Student: The target is adenylosuccinate synthase from Enterobacterales: MLRHIDRITWRNGWHLNGRPAHVAEIQPIFDGRMAAALSVWEQYESRKVELRDKGLSNADYEAGCRQIAEALEI
The starting minibinder is: SKEKEIIMKILFALEKIILKQIKKLDAEVVKLEIEISELIAEGGGSGSSRRKIRRKKRRIAKLKKIIRKLFALYAKVLKRLLENQ

Here is the predicted structure of the unmutated complex.
């Protein structure tokens, strides 16, 4: 799974990844982030339950949690 | 306008703060989960160990509640950014 982060900033208008951008490009990204915000945590916790069932060492469990968080863009 | 630029900067600063706090609280949750696992592996049948496990589980529950509220607030901040443009 590829991690994908779009950087949105404001400097006298919207910027996307350092370039001036129209709100039409920004709105779908924000709508997606707003829609996913609460469910992302639930997905993370569900994935941690699955990870726990594998009987991993504490170090591997911790690394696995980081990998899940990165995949969900937390 | 200058007022709009200030409002947008504050909202973006809040967004960054919320995400940073979520990461911090999640790190504490994972640490507590590991501590519970260690207590169980040491023979978690003693009353002292069971009390420690129960306290840590309660703390995890509180942290998860705060994290859910922070995600809800994050969504509200993004909505405000779109509304104030």
């Amino acid at each position: 799974m590829l991690r994908h982060i779009d950087r949105i900033t404001w400097r006298n208008g919207w910027h996307l990844n350092g370039r001036p951008a129209h709100v039409a490009e920004i709105q779908p990204i924000f709508d997606g982030r707003m829609a996913a915000a609460l469910s992302v945590w639930e997905q993370y916790e569900s994935r941690k339950v699955e990870l726990r069932d594998k009987g991993l060492s504490n170090a591997d469990y911790e690394a696995g949690c980081r990998q899940i968080a990165e995949a969900l863009e937390i | 306008s200058k007022e709009k630029e200030i409002i947008m900067k504050i909202l973006f600063a809040l967004e960054k703060i919320i995400l940073k706090q979520i990461k911090k609280l999640d790190a504490e949750v994972v640490k507590l989960e590991i501590e519970i696992s260690e207590l169980i592996a040491e023979g978690g049948g003693s009353g002292s160990s069971r009390r420690k496990i129960r306290r840590k589980k309660r703390r995890i529950a509180k942290l998860k509640k705060i994290i859910r509220k922070l995600f809800a607030l994050y969504a509200k901040v993004l909505k405000r950014l779109l509304e104030n443009q």

Tutor: All the structures and outcomes here come from computational prediction, so real binding may differ.

Student: The first step mutates the binder's F to K at position 71 and A to V at position 72. Does the variant retain, exceed or fall short of the starting design's binding?

Tutor: It is predicted to fall far short, so the start remains the incumbent, our best design so far. Binder F71 rests against target A37, V40 and W41, while A72 only grazes target L38. The variant has no reliable placement. Putting a charge into that nonpolar patch is a plausible cause, though the mutations aren't separated.

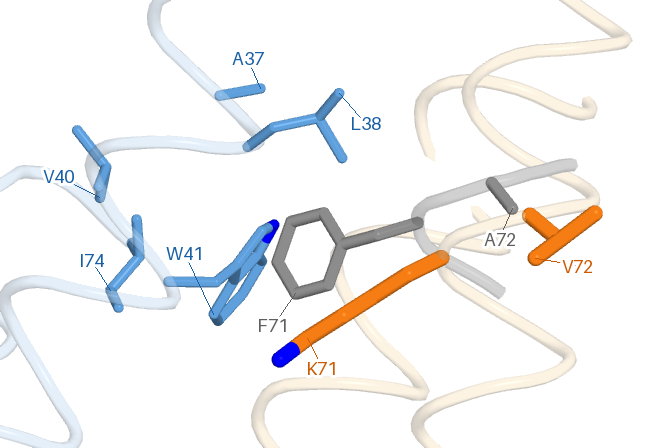
F to K at position 71 and A to V at position 72, with old side chains gray, new ones orange, and target residues including A37, L38 and W41 blue. Dashes in these pictures mark polar contacts in a single prediction; some don't hold up in repeat predictions, and the text doesn't count them.

Student: What's the likely effect of D to F at position 26 with E to I at position 33?

Tutor: Likely no real change, so the incumbent stays. The binder shifts, and F26 gives up a hydrogen bond to target Y44 for wider packing that reaches V40 and I74. Binder I33 meets target Y44, C65 and R66, but the salt bridge to K48 and hydrogen bond to Y61 disappear. Gains and losses may cancel.

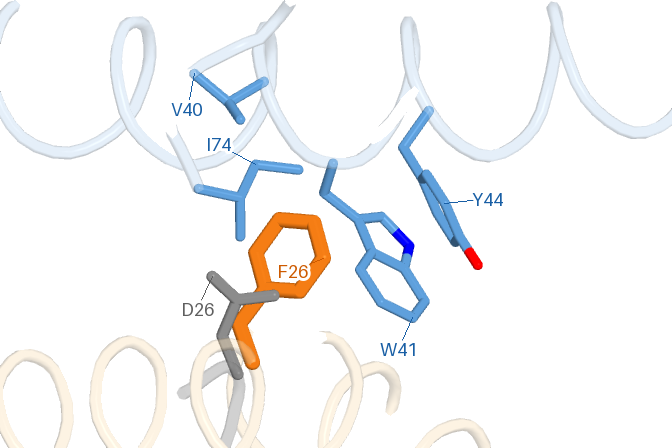
D to F at position 26 near target V40, W41, Y44 and I74, with the old binder overlaid on the new pose.

Student: Any binding benefit from M to E at position 8 and F to M at position 71?

Tutor: None. The pair is a large predicted liability. Binder M8 normally lies against target W10 and W14, where a carboxylate seems ill suited, and methionine lacks F71's flat ring. With no dependable pose, either could be responsible.

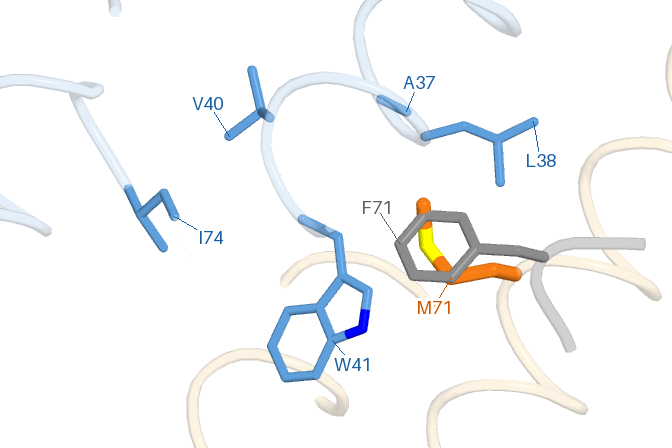
F to M at position 71, beside target A37, V40 and W41.

Student: I need a binder at least as good as the incumbent. Does K to V at position 23 with F to I at position 71 clear that bar?

Tutor: No, it is expected to miss by a wide margin. Binder V23 removes a positive charge near target R3 but merely brushes I74. Binder I71 keeps target A37 and W41 while exchanging V40 for L38. Being nonpolar may not be enough there, although position 23 could also contribute.

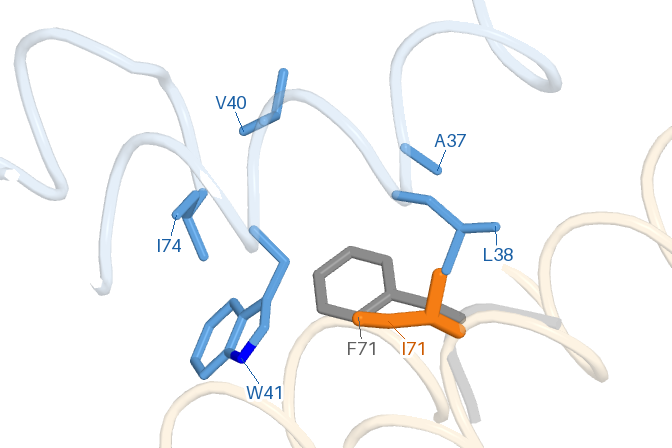
F to I at position 71, among target A37, L38, V40 and W41.

Student: Can a variant with D to N at position 26 and F to K at position 71 out-bind the incumbent?

Tutor: No, its predicted binding is far weaker. Binder K71 meets target L38 instead of the ring's patch, and N26 leaves target Y44 and hydrogen-bonds to A37's backbone. The binder moves, gaining contacts at target F30 and R33 but losing others at N58, Y61 and C65. That suggests a lost anchor.

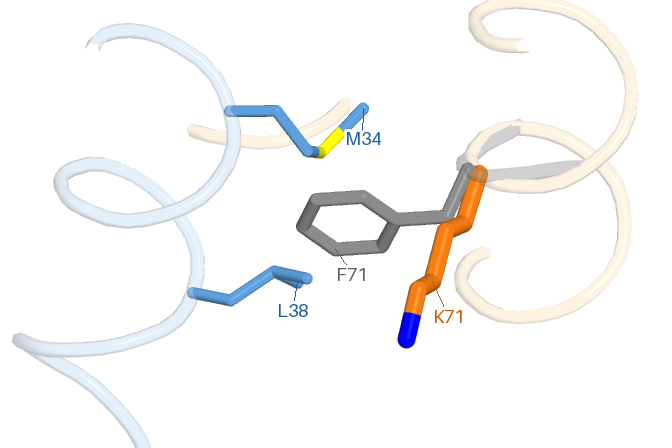
F to K at position 71 near target M34 and L38, with the old binder overlaid on the new pose.

Student: With F to W at position 12 and I to F at position 34, is the incumbent's binding retained, exceeded or reduced?

Tutor: Greatly reduced, in the prediction. Binder F12 nestles among target I8, T9, W10 and W14, while I34, further along the first helix, meets target N58 and E62. Both replacements are bulkier and might crowd their sites, but there is no trustworthy pose to check.

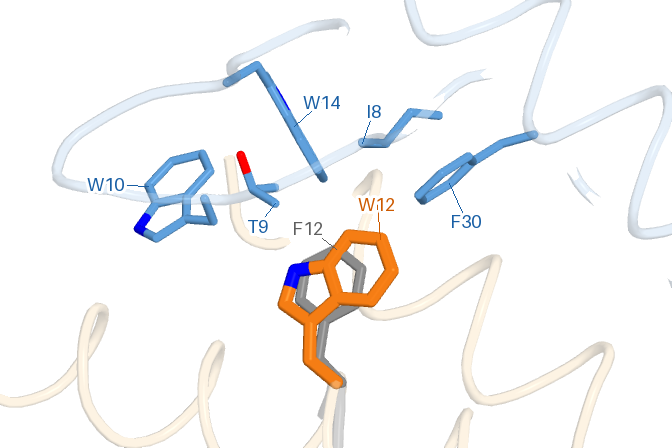
F to W at position 12, near target I8, T9, W10 and W14.

Student: What's the likely effect of S to T at position 37 and A to V at position 75?

Tutor: A predicted gain in binding, and both mutations enter the incumbent. Binder V75 touches target M34 as alanine does, perhaps offering more nonpolar surface. T37 loses serine's hydrogen bond to target N58, but binder E38 forms one instead. Binder I22 also reaches target W41, and binder E33 pairs with target R52, though some packing elsewhere goes. Neither mutation can take sole credit.

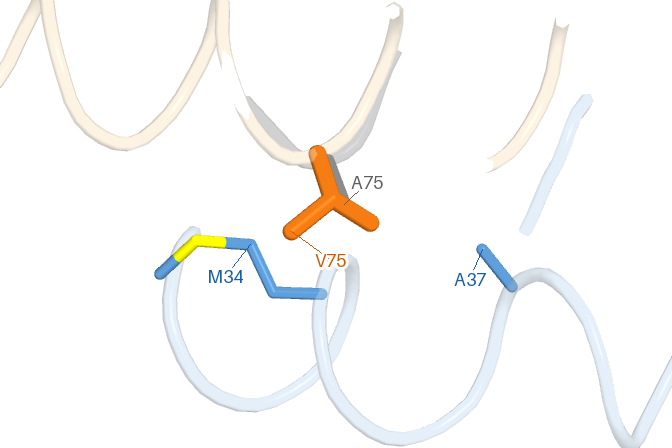
A to V at position 75, beside target M34 and A37.

Student: Any benefit from M to I at position 8 and V to L at position 75?

Tutor: None, the modelled binding drops sharply. The incumbent's M8 contacts target W10 and W14, and its V75 contacts target M34, whereas the variant cannot be placed with confidence. Both mutations stay nonpolar, so I suspect shape: isoleucine branches near the backbone, and leucine extends beyond valine.

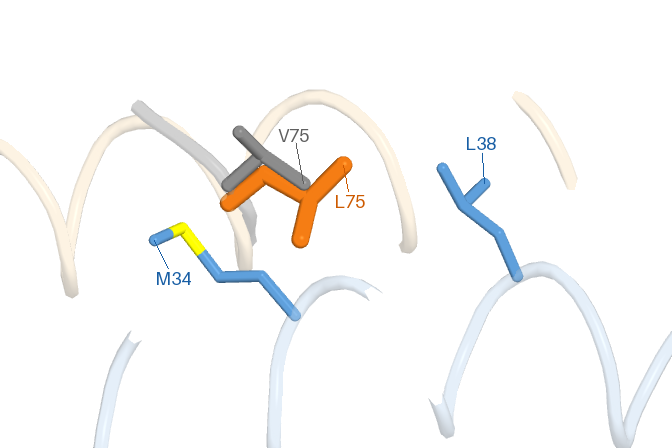
V to L at position 75, beside target M34 and L38.

Student: Does the step with K to E at position 2 and L to F at position 82 at least match the incumbent?

Tutor: No, it is predicted to fall far below. Position 2 has no lasting target contact either way. Binder L82 sits against target Q27 and F30, while F82 keeps Q27 but trades F30 for V23. Losing that packing is the more visible explanation, though unproven.

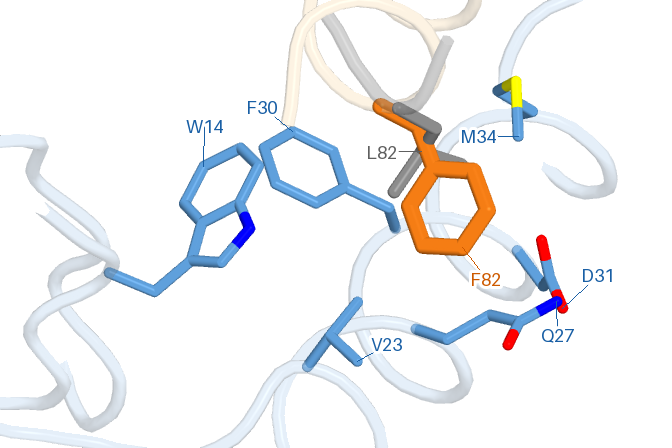
L to F at position 82, near target V23, Q27 and F30.

Student: Can D to E at position 26 with R to Y at position 68 out-bind the incumbent?

Tutor: No, it is expected to bind less well. Binder E26 preserves the bonds to target Y44 and K48, but stays near negative E45 and loses W41. Binder Y68 gains target W41 while sacrificing arginine's salt bridge to E42. The added packing may not repay those losses.

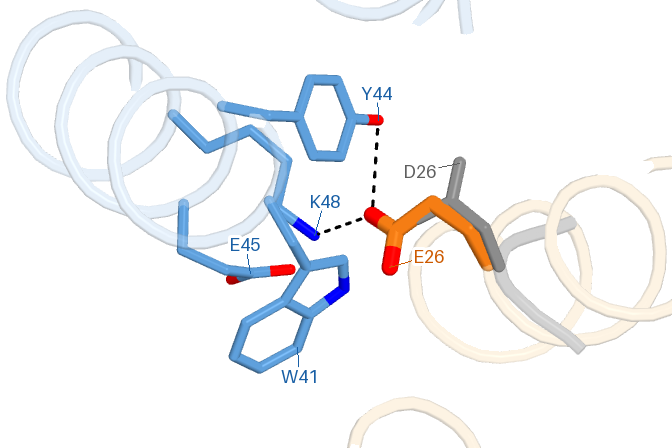
D to E at position 26, among target W41, Y44, E45 and K48.

Student: Take E to Q at position 33 and Q to Y at position 85. Does binding hold, rise or fall?

Tutor: It is computed to fall steeply. Neutral Q33 still hydrogen-bonds to target Y61 and contacts R52, but cannot form the salt bridges with K48 and R52. Binder Q85 tucks against target W10, W14 and V23, hydrogen-bonding to W14, whereas Y85 finds no stable partner. Both ends of the interface seem to suffer.

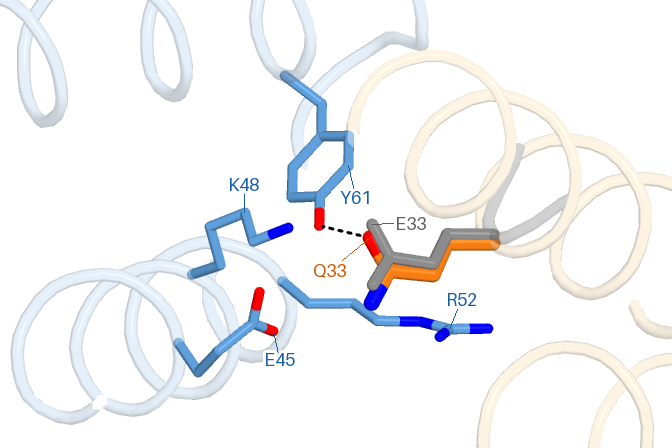
E to Q at position 33, near target K48, R52 and Y61.

Student: What should I expect from E to D at position 5 and D to V at position 26?

Tutor: A gain in predicted binding, so both are carried forward. Binder D5 keeps the hydrogen bonds to target W10 and N12's backbone. V26 still lies against target W41 and Y44, losing the polar bonds to Y44 and K48 but also the repulsion from E45. Binder K64 and R68 now press on target W41 too, as I22 leaves it. A neutral residue may suit those aromatic rings, although D5 could contribute.

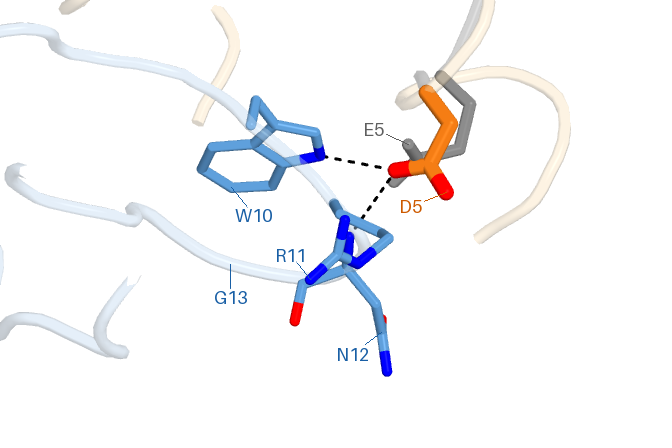
E to D at position 5, beside target W10 and N12.

Student: Any binding benefit from I to Q at position 34 and L to W at position 81?

Tutor: None, they are a major liability in the model. Binder I34 leans on target N58 and E62, and binder L81 on target F30. Glutamine adds polarity and tryptophan adds bulk, but without a credible pose the cause stays open.

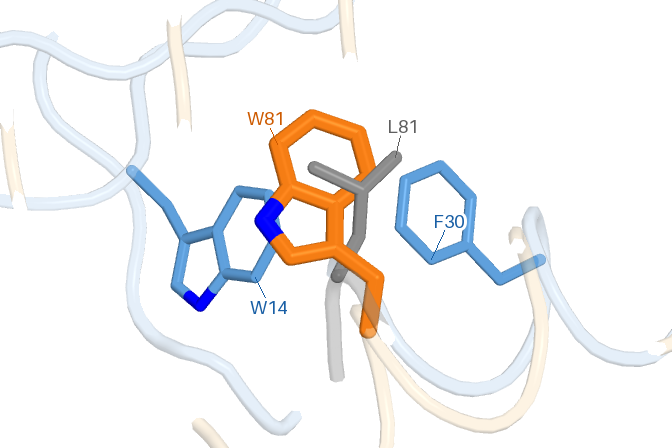
L to W at position 81 near target W14 and F30, with the variant overlaid on the earlier pose.

Student: If the bar is equalling the incumbent, does K to V at position 4 with L to V at position 19 clear it?

Tutor: Yes, it roughly matches the predicted binding, but neither mutation is kept. Binder V4 touches target W10 just as lysine does, and position 19 switches from target H4 to L2. Binder D5 and L78 lose some packing, apparently at little cost.

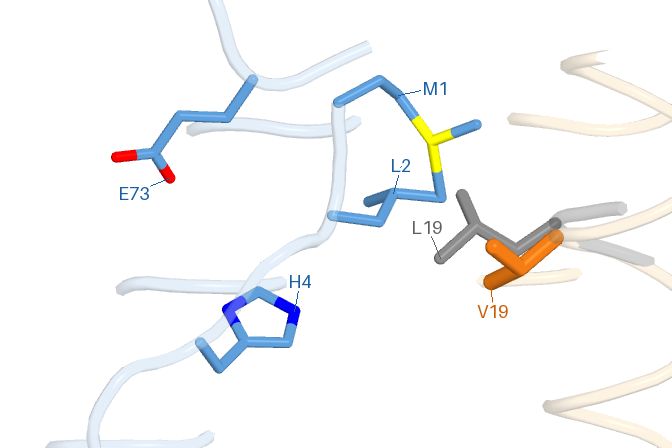
L to V at position 19, near target L2 and H4.

Student: Can I to V at position 34, alone, out-bind the incumbent?

Tutor: Yes, it is predicted to, and it becomes the incumbent. Binder V34 keeps target N58 and E62 with one carbon fewer, and neighboring E33 regains packing against target Y61. Here the credit belongs to one mutation. Perhaps the smaller side chain lets the helix settle more comfortably.

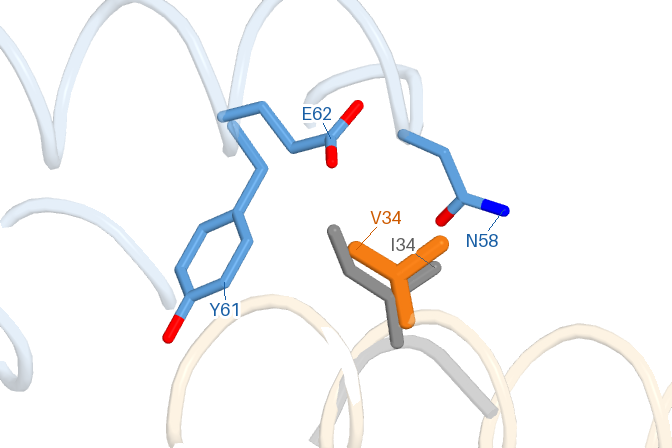
I to V at position 34, beside target N58, Y61 and E62.

Student: Does F to Y at position 71 with L to F at position 81 retain, exceed or fall short of that binding?

Tutor: It falls far short in the prediction. The incumbent's F71 fits among target A37, V40, W41 and I74, and its L81 meets target F30. No convincing arrangement emerges for the variant. Burying tyrosine's hydroxyl could be costly, or a ring at position 81 may fit poorly.

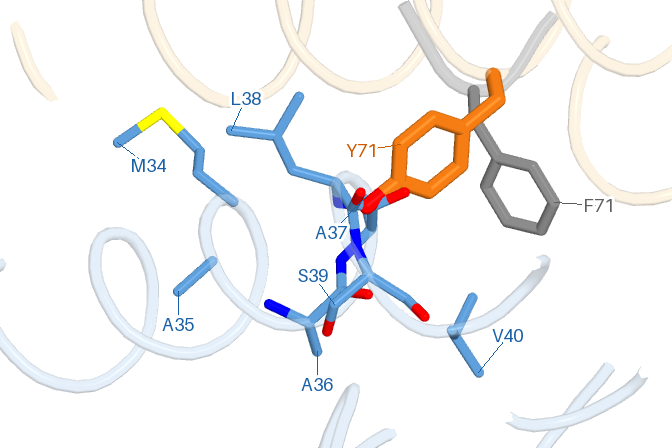
F to Y at position 71 near target A37, L38 and V40, with the variant overlaid on the earlier pose.

Student: What's the likely effect of E to D at position 15 and K to D at position 64?

Tutor: A loss in expected binding. Binder D15 drops a glancing contact with target R33. D64 hydrogen-bonds to target W41 but forfeits lysine's salt bridge with E45. Reversing the charge beside that acidic residue probably matters more.

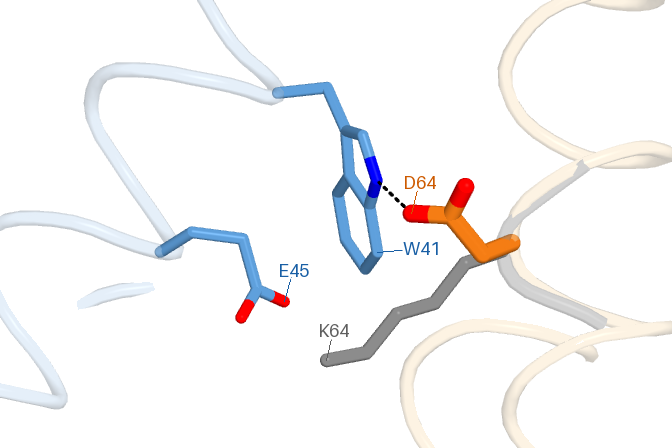
K to D at position 64, beside target W41 and E45.

Student: Any benefit from the step with K to L at position 4 and Q to Y at position 85?

Tutor: None, it carries a heavy predicted penalty. Binder L4 maintains contact with target W10. Y85 now lies against target W10, W14 and V23, yet lacks glutamine's hydrogen bond to W14. Far away, binder E33 loses its salt bridge to target R52 and its packing on Y61, while binder T37 hydrogen-bonds to R52. Both Y85 variants fare badly, hinting that glutamine matters, though neither isolates it.

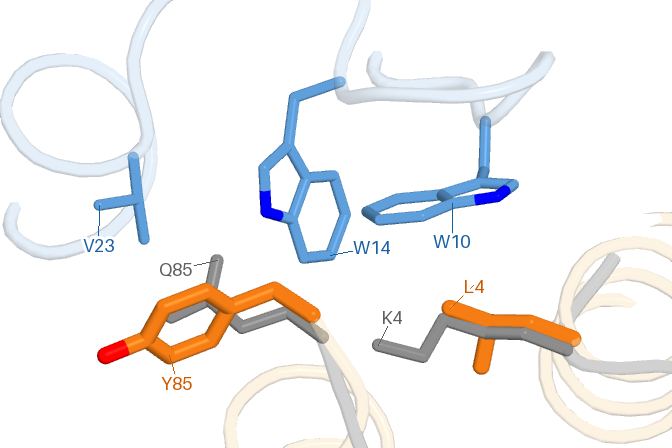
Q to Y at position 85 and K to L at position 4, near target W10, W14 and V23.

Student: Which design is best overall?

Tutor: The one carrying D5, V26, V34, T37 and V75, which has a confidently modelled interface and is predicted to bind far better than the start: SKEKDIIMKILFALEKIILKQIKKLVAEVVKLEVEITELIAEGGGSGSSRRKIRRKKRRIAKLKKIIRKLFALYVKVLKRLLENQ

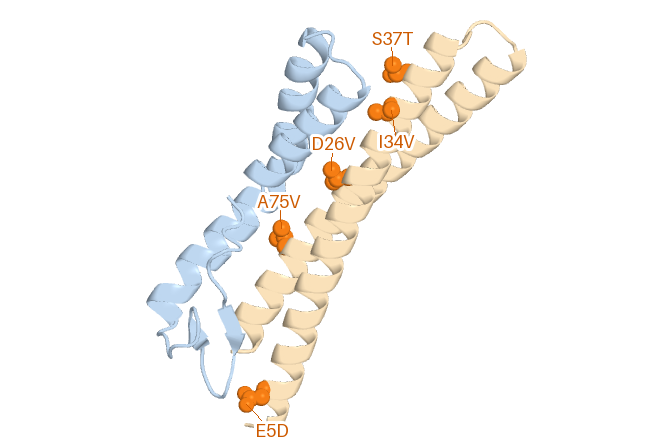
The final complex, with the target pale blue, the binder pale orange and side chains that differ from the start as orange spheres.

Student: So what does this target want from a binder?

Tutor: The predictions favor closely fitted nonpolar side chains: binder F71 against target A37, V40 and W41, binder M8 and F12 around target W14, and binder L81 and L82 on target F30. They also favor compact valines at positions 26, 34 and 75, though only V34 is assessed alone.

Around that packing, the favored designs keep polar partners: binder E33 for target K48, R52 and Y61, binder K64 and R68 for target E45 and E42, an acidic residue at position 5 for target W10, and binder Q85 for target W14.

The predictions argue against replacing F71 or M8, removing those polar partners, or adding bulk beyond the final residues at positions 12, 34, 75, 81 and 82. Those warnings come from paired mutations, so each position's share remains an inference.